Side-chain replacements in a minibinder against a Pseudomonas TetR family regulator

The starting design is a 63-residue minibinder whose two helices lie against a TetR family transcriptional regulator from the Pseudomonas syringae group. All structures and binding outcomes here are predicted, not measured.

Target: MQRLPKEVKVTIAAVAREAGVSTALIHNHYPTIAEAIREKQGRSSRAMRDVKHQDLTAERQKSLGYRQEIEELRAKLASIASINEVLLEENQMLKAKLKDRNVVELVSSQPRS

Starting design: SNEEELERDAFRVRVLLAQEARFERETLRAIEAGSLAGAAVAFFILVTFGEQRERIERRMRNR

The predicted pose of the binder on its target:
């Protein structure tokens, strides 16, 4: 029971559904990812012919749990990406202000008020 | 200030491209490992950064 759960479910449709994107997005914008999935499927198809009729009920329950986790992580990552963009913008503005003040080295020595 | 905004946007694009490259590698590693959850998470991050980059690039072209 140890050679199935990791490889059986990595398909373009599965990745798209679990990531919450369309399969067209993968094909049109991420062809390298699509190719990697297809190569993995080809290897898995040869290895998996003997185990194709395994217990699908347990795999469905695992898939539902993974989907919920992926959606939660997706929300966290979208939030992190937004925060990262704000921080990068703020960093650039602060760097520009320091150059405009003609103060290049004082930032590292931490000025006293 | 048009030049400053374009320079900031160019820097953001550069950072996002580096993040996209990182998460493309993570997605490929998860696919090779047969981890659907790992691939989906890394791919979602990759797509999110790509969409942000495209929005910034479109803004830059309109300026």
């Amino acid at each position: 029971m140890q050679r199935l759960p990791k490889e059986v479910k990595v398909t373009i449709a599965a990745v798209a559904r679990e990531a919450g994107v369309s399969t067209a997005l993968i094909h049109n914008h991420y062809p390298t990812i699509a190719e990697a999935i297809r190569e993995k499927q080809g290897r898995s198809s040869r290895a998996m012919r003997d185990v194709k009729h395994q217990d699908l009920t347990a795999e469905r329950q695992k898939s539902l749990g993974y989907r919920q986790e992926i959606e939660e992580l997706r929300a966290k990552l979208a939030s992190i990406a937004s925060i990262n963009e704000v921080l990068l913008e703020e960093n650039q503005m602060l760097k520009a202000k320091l150059k405009d003040r003609n103060v290049v080295e004082l930032v590292s020595s931490q000025p006293r008020s | 200030s048009n030049e400053e905004e374009l320079e900031r946007d160019a820097f953001r694009v550069r950072v996002l491209l580096a993040q996209e490259a990182r998460f493309e590698r993570e997605t490929l590693r998860a696919i090779e490992a047969g981890s659907l959850a790992g691939a989906a998470v890394a791919f979602f991050i990759l797509v999110t950064f790509g969409e942000q980059r495209e929005r910034i690039e479109r803004r830059m072209r309109n300026r």

On the binder's first helix, Arg8, Phe11, Arg12 and Val15 meet the target's Leu88, Glu89 and Gln92, while Thr27, Leu28 and Ile31 cover the area around target Ile33. The second helix lays mostly nonpolar side chains across the target's Val15, Tyr30, Leu77 and their neighbours. Every replacement is made in the binder.

Round 1. The T27S, A40L, L46G variant is assessed first, and its predicted binding is far weaker than that of the starting design. No reliable pose emerges. Ser27 and Gly46 remove carbon that rested on target Ile33 and Tyr30, while Leu40 may crowd target Glu18, Ala19 and Ile70.

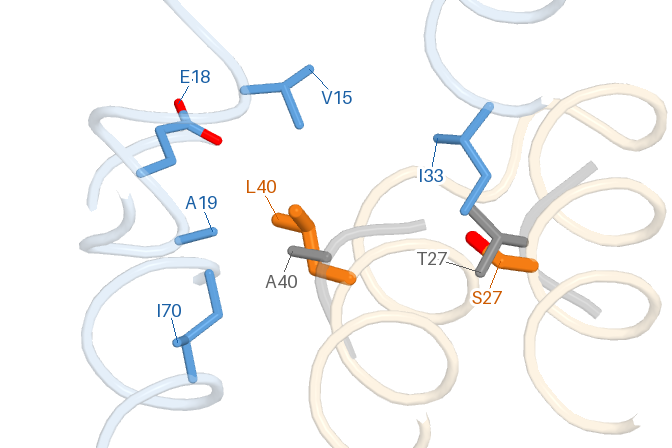
A40L and T27S near target Glu18, Ala19, Ile33 and Ile70, with old side chains gray, new ones orange and target residues blue. Dashes in these pictures mark polar contacts in a single prediction; the description keeps to bonds found in a majority of the models.

Round 2. For R8F, E32R and L36F, predicted binding is far lower, again without a dependable pose. Binder Glu32 had formed a salt bridge with target Arg43, so reversing its charge plausibly brings repulsion, although either new phenylalanine could also contribute.

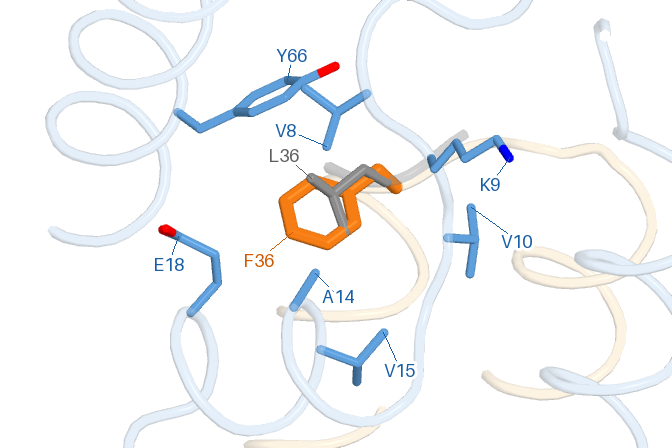
L36F beside target Ala14, Val15 and Glu18.

Round 3. According to the prediction, the A33I, A39L variant binds far worse than the running best. Binder Ala33 had no steady contact and Ala39 only grazed target Val15. Larger side chains may not fit, but the variant's placement is too uncertain to tell.

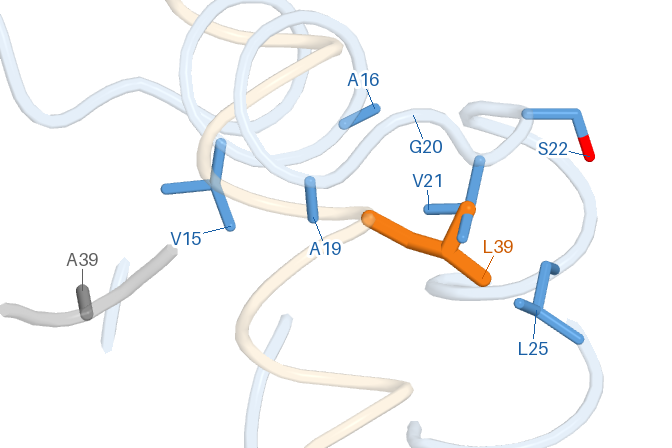
A39L near target Val15, Ala19 and Val21, with the variant overlaid on the earlier pose.

Round 4. Next comes E24Q with A40L, whose modelled binding is far weaker, with no settled pose. Binder Glu24 only skimmed target Thr32 and Ile33. The recurrence of Leu40 suggests limited room beside target Glu18 and Ala19, though it is never tested alone.

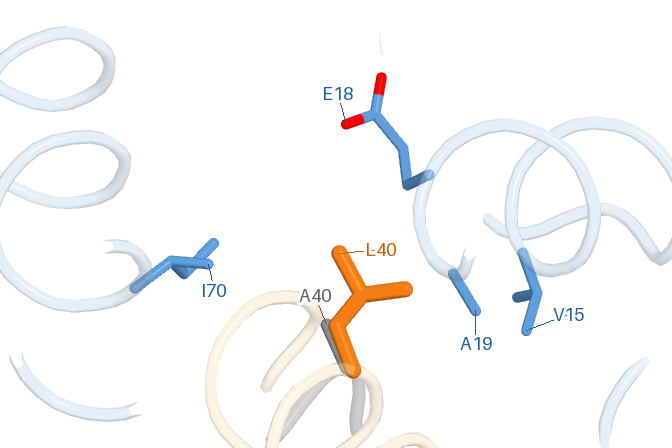
A40L among target Val15, Glu18, Ala19 and Ile70.

Round 5. For R12L and F44A, predicted binding is higher, and this variant becomes the running best. Leu12 gives up a salt bridge to target Glu89 and just reaches target Asn84. Ala44 sits against target Ala19, whereas the phenylalanine lay on target Arg74 and Leu77. The pose shifts, and binder Val41 leaves target Leu73. Removing bulk may let the helices seat better, but neither replacement can be credited separately.

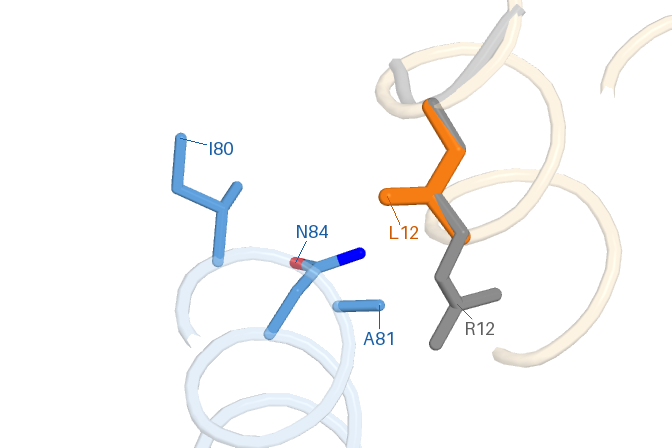
R12L near target Ile80, Ala81 and Asn84, with the earlier binder overlaid on the new pose.

Round 6. The T27L, L36M variant is predicted to bind far worse than the running best and has no trustworthy pose. Binder Thr27 had rested on target Ile33, and Leu36 on a patch including target Val8, Val10 and Val15. Both replacements are nonpolar, so shape may be the difficulty.

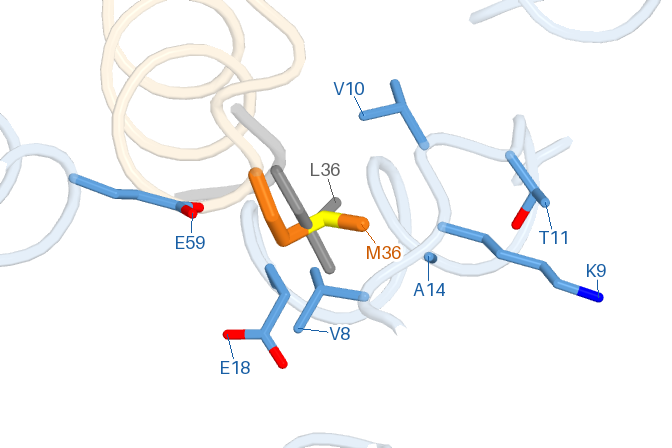
L36M near target Val8, Val10, Ala14 and Glu18, with the variant overlaid on the earlier pose.

Round 7. The variant assessed here carries E4S, L36D and A40N, and its computed binding is far weaker. Its position is unresolved. Binder Glu4 had only brushed target Gln92, but Asp36 and Asn40 put short polar groups where nonpolar side chains met target Glu18, possibly a costly burial.

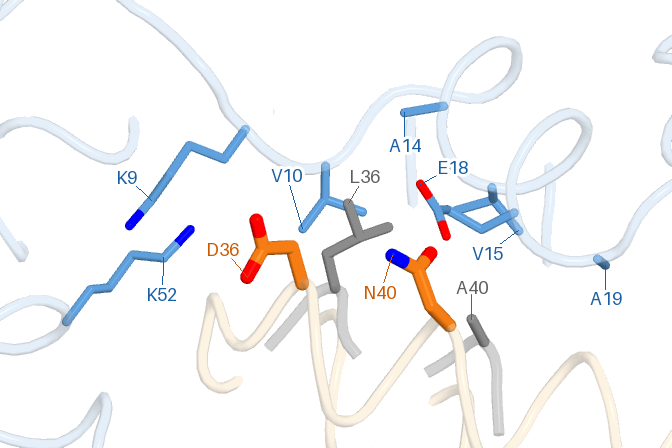
L36D and A40N near target Val15, Glu18 and Ala19.

Round 8. For F23Y, L28F and L36S, expected binding is far lower. Position 23 stays out of steady contact, and Phe28 extends from target Ile33 to Thr32 and Ala36. Ser36 hydrogen-bonds to target Glu18 but keeps only target Val10 from leucine's packing, a loss that may outweigh the additions.

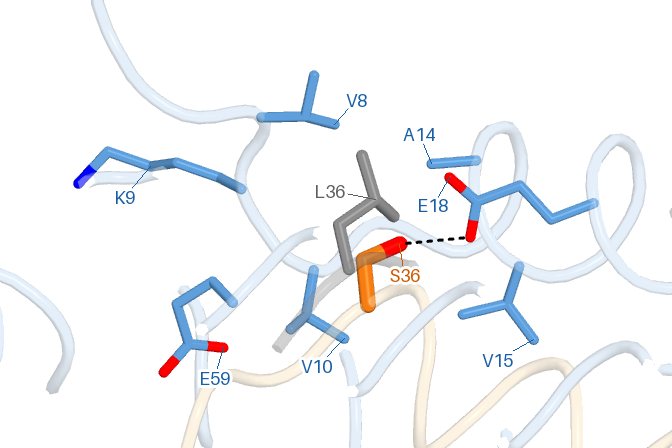
L36S beside target Val8, Val10, Val15 and Glu18.

Round 9. According to the prediction, the L16Y, A37H, Q52F variant binds better, and it becomes the running best. None of these positions had a steady contact before. His37 now hydrogen-bonds to target Glu18 and leans on target Tyr66, Phe52 covers target Leu77, Ala78 and Ala81, and Tyr16 grazes target Ala81 and Glu85. Binder Arg8 gains a hydrogen bond to target Gln92 and Ile45 meets target Leu73, although Leu36 leaves target Glu18. Together, the additions probably broaden the interface.

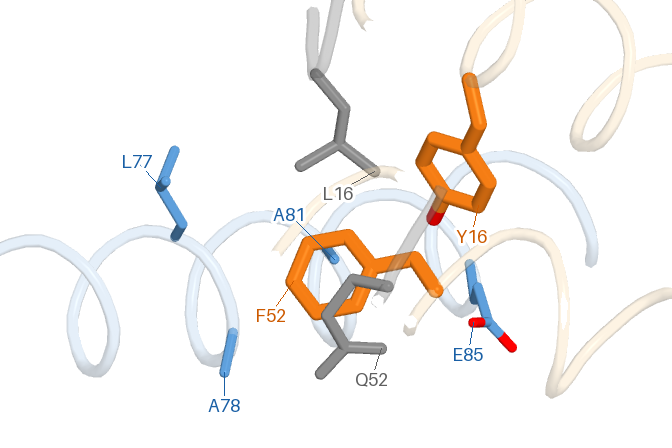
Q52F and L16Y facing target Leu77, Ala78, Ala81 and Glu85.

Round 10. With E4R and Y16M, modelled binding is weaker than that of the running best. Arg4 loses the backbone hydrogen bond that Glu4 made with target Gln92, and Met16 has no steady contact. Binder Arg8 trades its own Gln92 bond for a salt bridge to target Glu89, while binder Asp9 approaches like-charged target Glu85, and Phe52 leaves target Leu77. These rearrangements may explain the decline.

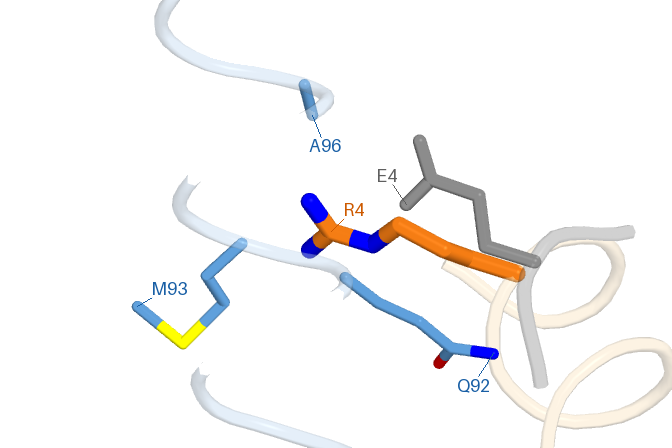
E4R near target Gln92, Met93 and Ala96.

Round 11. For L12M, E32P and F43Y, predicted binding is lower. Met12 keeps target Leu88 but exchanges Glu85 for Asn84. Tyr43 retains phenylalanine's contacts and adds a hydrogen bond to the backbone of target Ile26. Pro32 is the likeliest liability: it loses the links to target Lys40 and Arg43, and proline suits helices poorly.

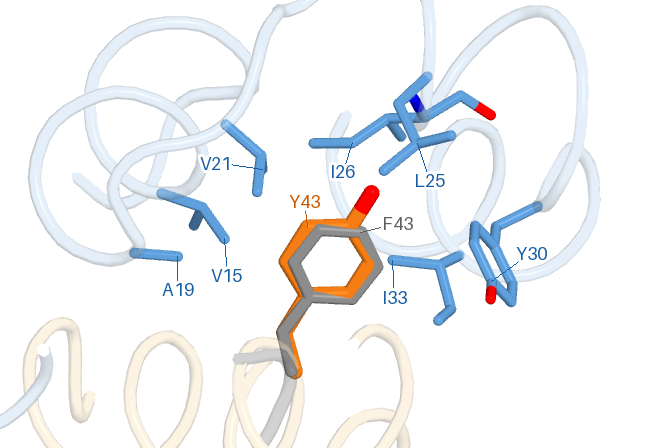
F43Y among target Val15, Val21, Ile26, Tyr30 and Ile33.

Round 12. The L12M, L36Y, R55K variant is computed to bind far worse than the running best. Met12 loses target Glu85, and the shorter Lys55 drops arginine's salt bridge to that residue. Tyr36 meets target Val10 and Glu18 instead of Val8, Ala14 and Val15. Disruption at both sites plausibly adds up.

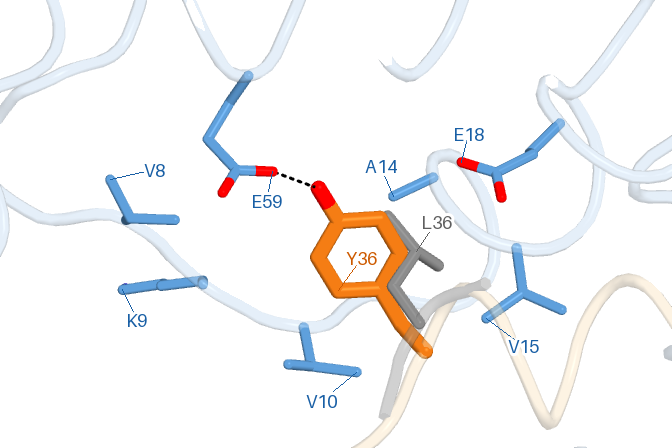
L36Y near target Val8, Val10, Ala14, Val15 and Glu18.

Round 13. Y16F, E24T and R59N are assessed together, and predicted binding is weaker. Phe16 loses tyrosine's light contacts, Thr24 still skims target Ile33, and neutral Asn59 forfeits a salt bridge to target Glu85. Hydrogen bonds from binder Arg8 and His37 also disappear, and some added packing elsewhere apparently fails to compensate.

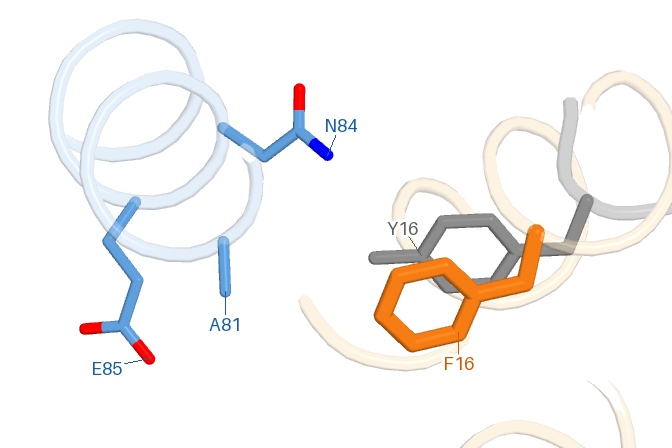
Y16F near target Ala81, Asn84 and Glu85.

Round 14. For I31Q and S35T, modelled binding is lower. Thr35, like serine, only grazes target Val10. Gln31 keeps target Ala36 and Ile37 but loses Val10 and Lys40, suggesting that a polar amide fills this largely nonpolar site less well than isoleucine.

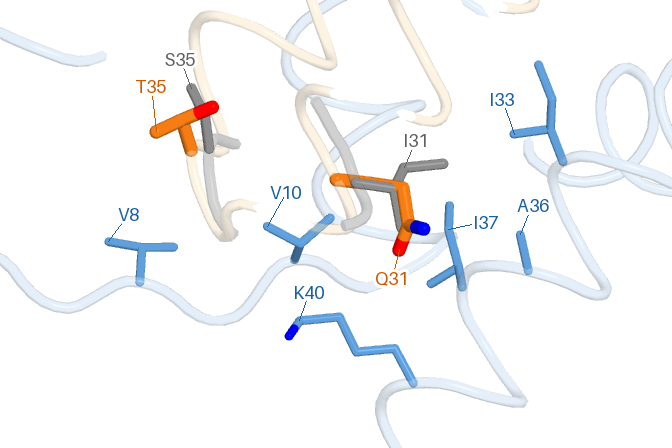
I31Q and S35T near target Val10, Ala36, Ile37 and Lys40.

Round 15. According to the prediction, the V47I, T48W variant binds far worse than the running best. Ile47 adds target Val21, and Trp48 spreads across target Ile70, Leu73, Arg74 and Leu77 but loses threonine's hydrogen bond to Arg74. Binder Ala44 and Ile45 lose contacts on that same helix, as though the large ring displaces them.

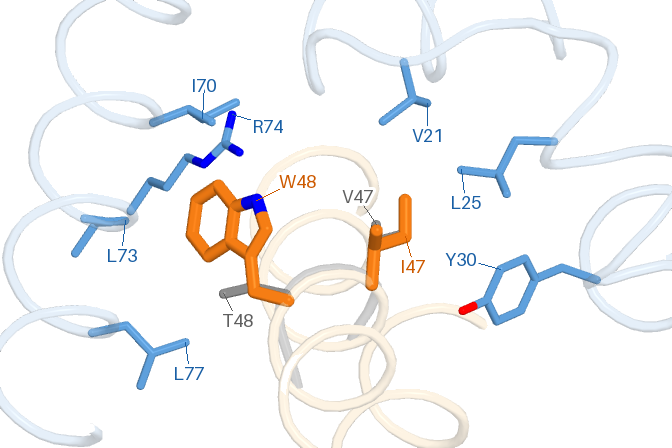
T48W and V47I near target Leu25, Tyr30, Leu73, Arg74 and Leu77.

Round 16. For the T27I, I31T variant, expected binding is far weaker. Ile27 still meets target Ile33, but binder Leu28 no longer does. The smaller, more polar Thr31 loses target Ala36, which again suggests that this site prefers isoleucine's nonpolar bulk.

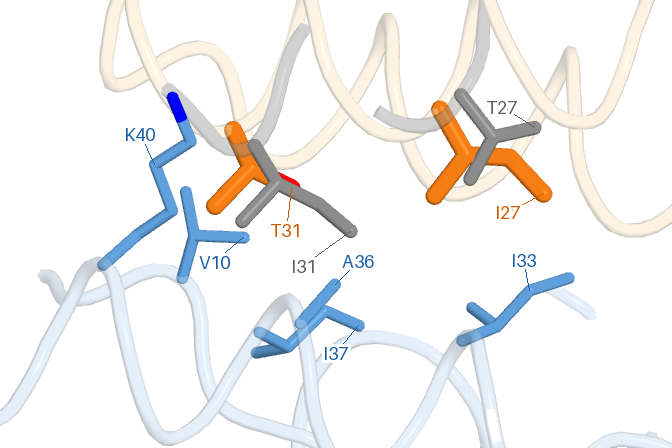
I31T and T27I beside target Val10, Ile33, Ala36 and Ile37.

Round 17. For S35K and L36E, predicted binding is about steady, and the running best is retained. Lys35 only grazes target Val10, as serine did. Glu36 lies along target Val8, Lys9, Val10 and Ala14, which may offset its closeness to like-charged target Glu18. Position 36 therefore need not be strictly nonpolar.

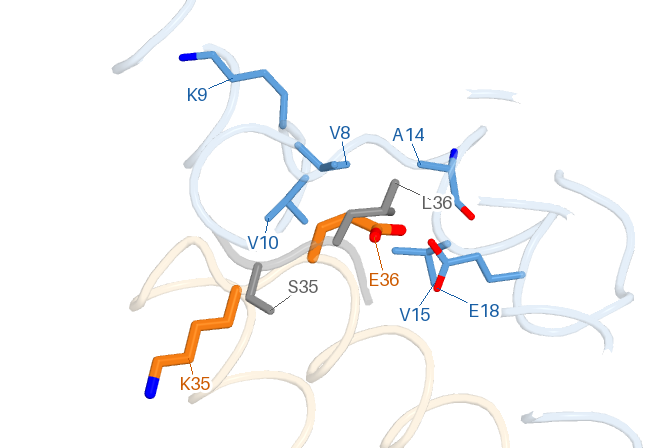
L36E and S35K near target Val8, Lys9, Val10 and Glu18.

The best design overall comes from round 9 and carries R12L, L16Y, A37H, F44A and Q52F. It is predicted to bind far better than the starting design, with a confidently modelled interface.

Final design: SNEEELERDAFLVRVYLAQEARFERETLRAIEAGSLHGAAVAFAILVTFGEFRERIERRMRNR

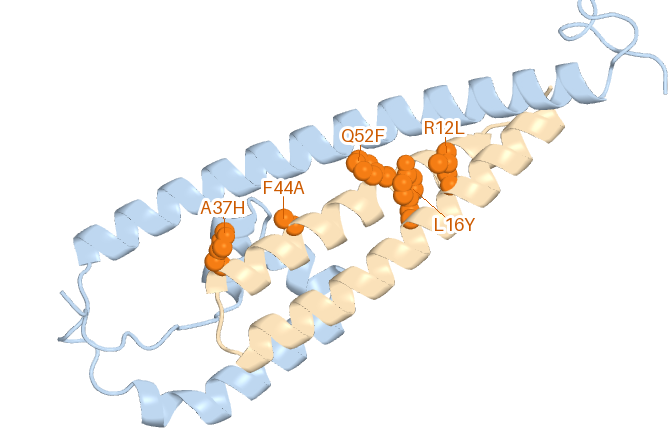
The final complex, with the target pale blue, the binder pale orange and side chains that differ from the start as orange spheres.

Because replacements come in groups, preferences at single positions remain inferences. The predictions favor a nonpolar core: binder Ile31 between target Val10, Ala36 and Ile37, Phe43 and Val47 around target Tyr30, and Ile45 and Phe52 on target Leu77. Leucine at binder position 12 suits target Leu88, and small side chains suit positions 40 and 44. Leucine serves at position 36, where glutamate is tolerated alongside Lys35.

Around this core, the predictions favor matched polar partners: binder Glu32 for target Arg43, His37 for Glu18, Thr48 and Glu51 for Arg74, Arg55 and Arg59 for Glu85, and Glu4 and Arg8 for Gln92. They disfavor variants with extra bulk at binder positions 39, 40 or 48, polar side chains at 31, or loss of the charges at 32, 55 and 59. An added contact appears of little value when it displaces its neighbours.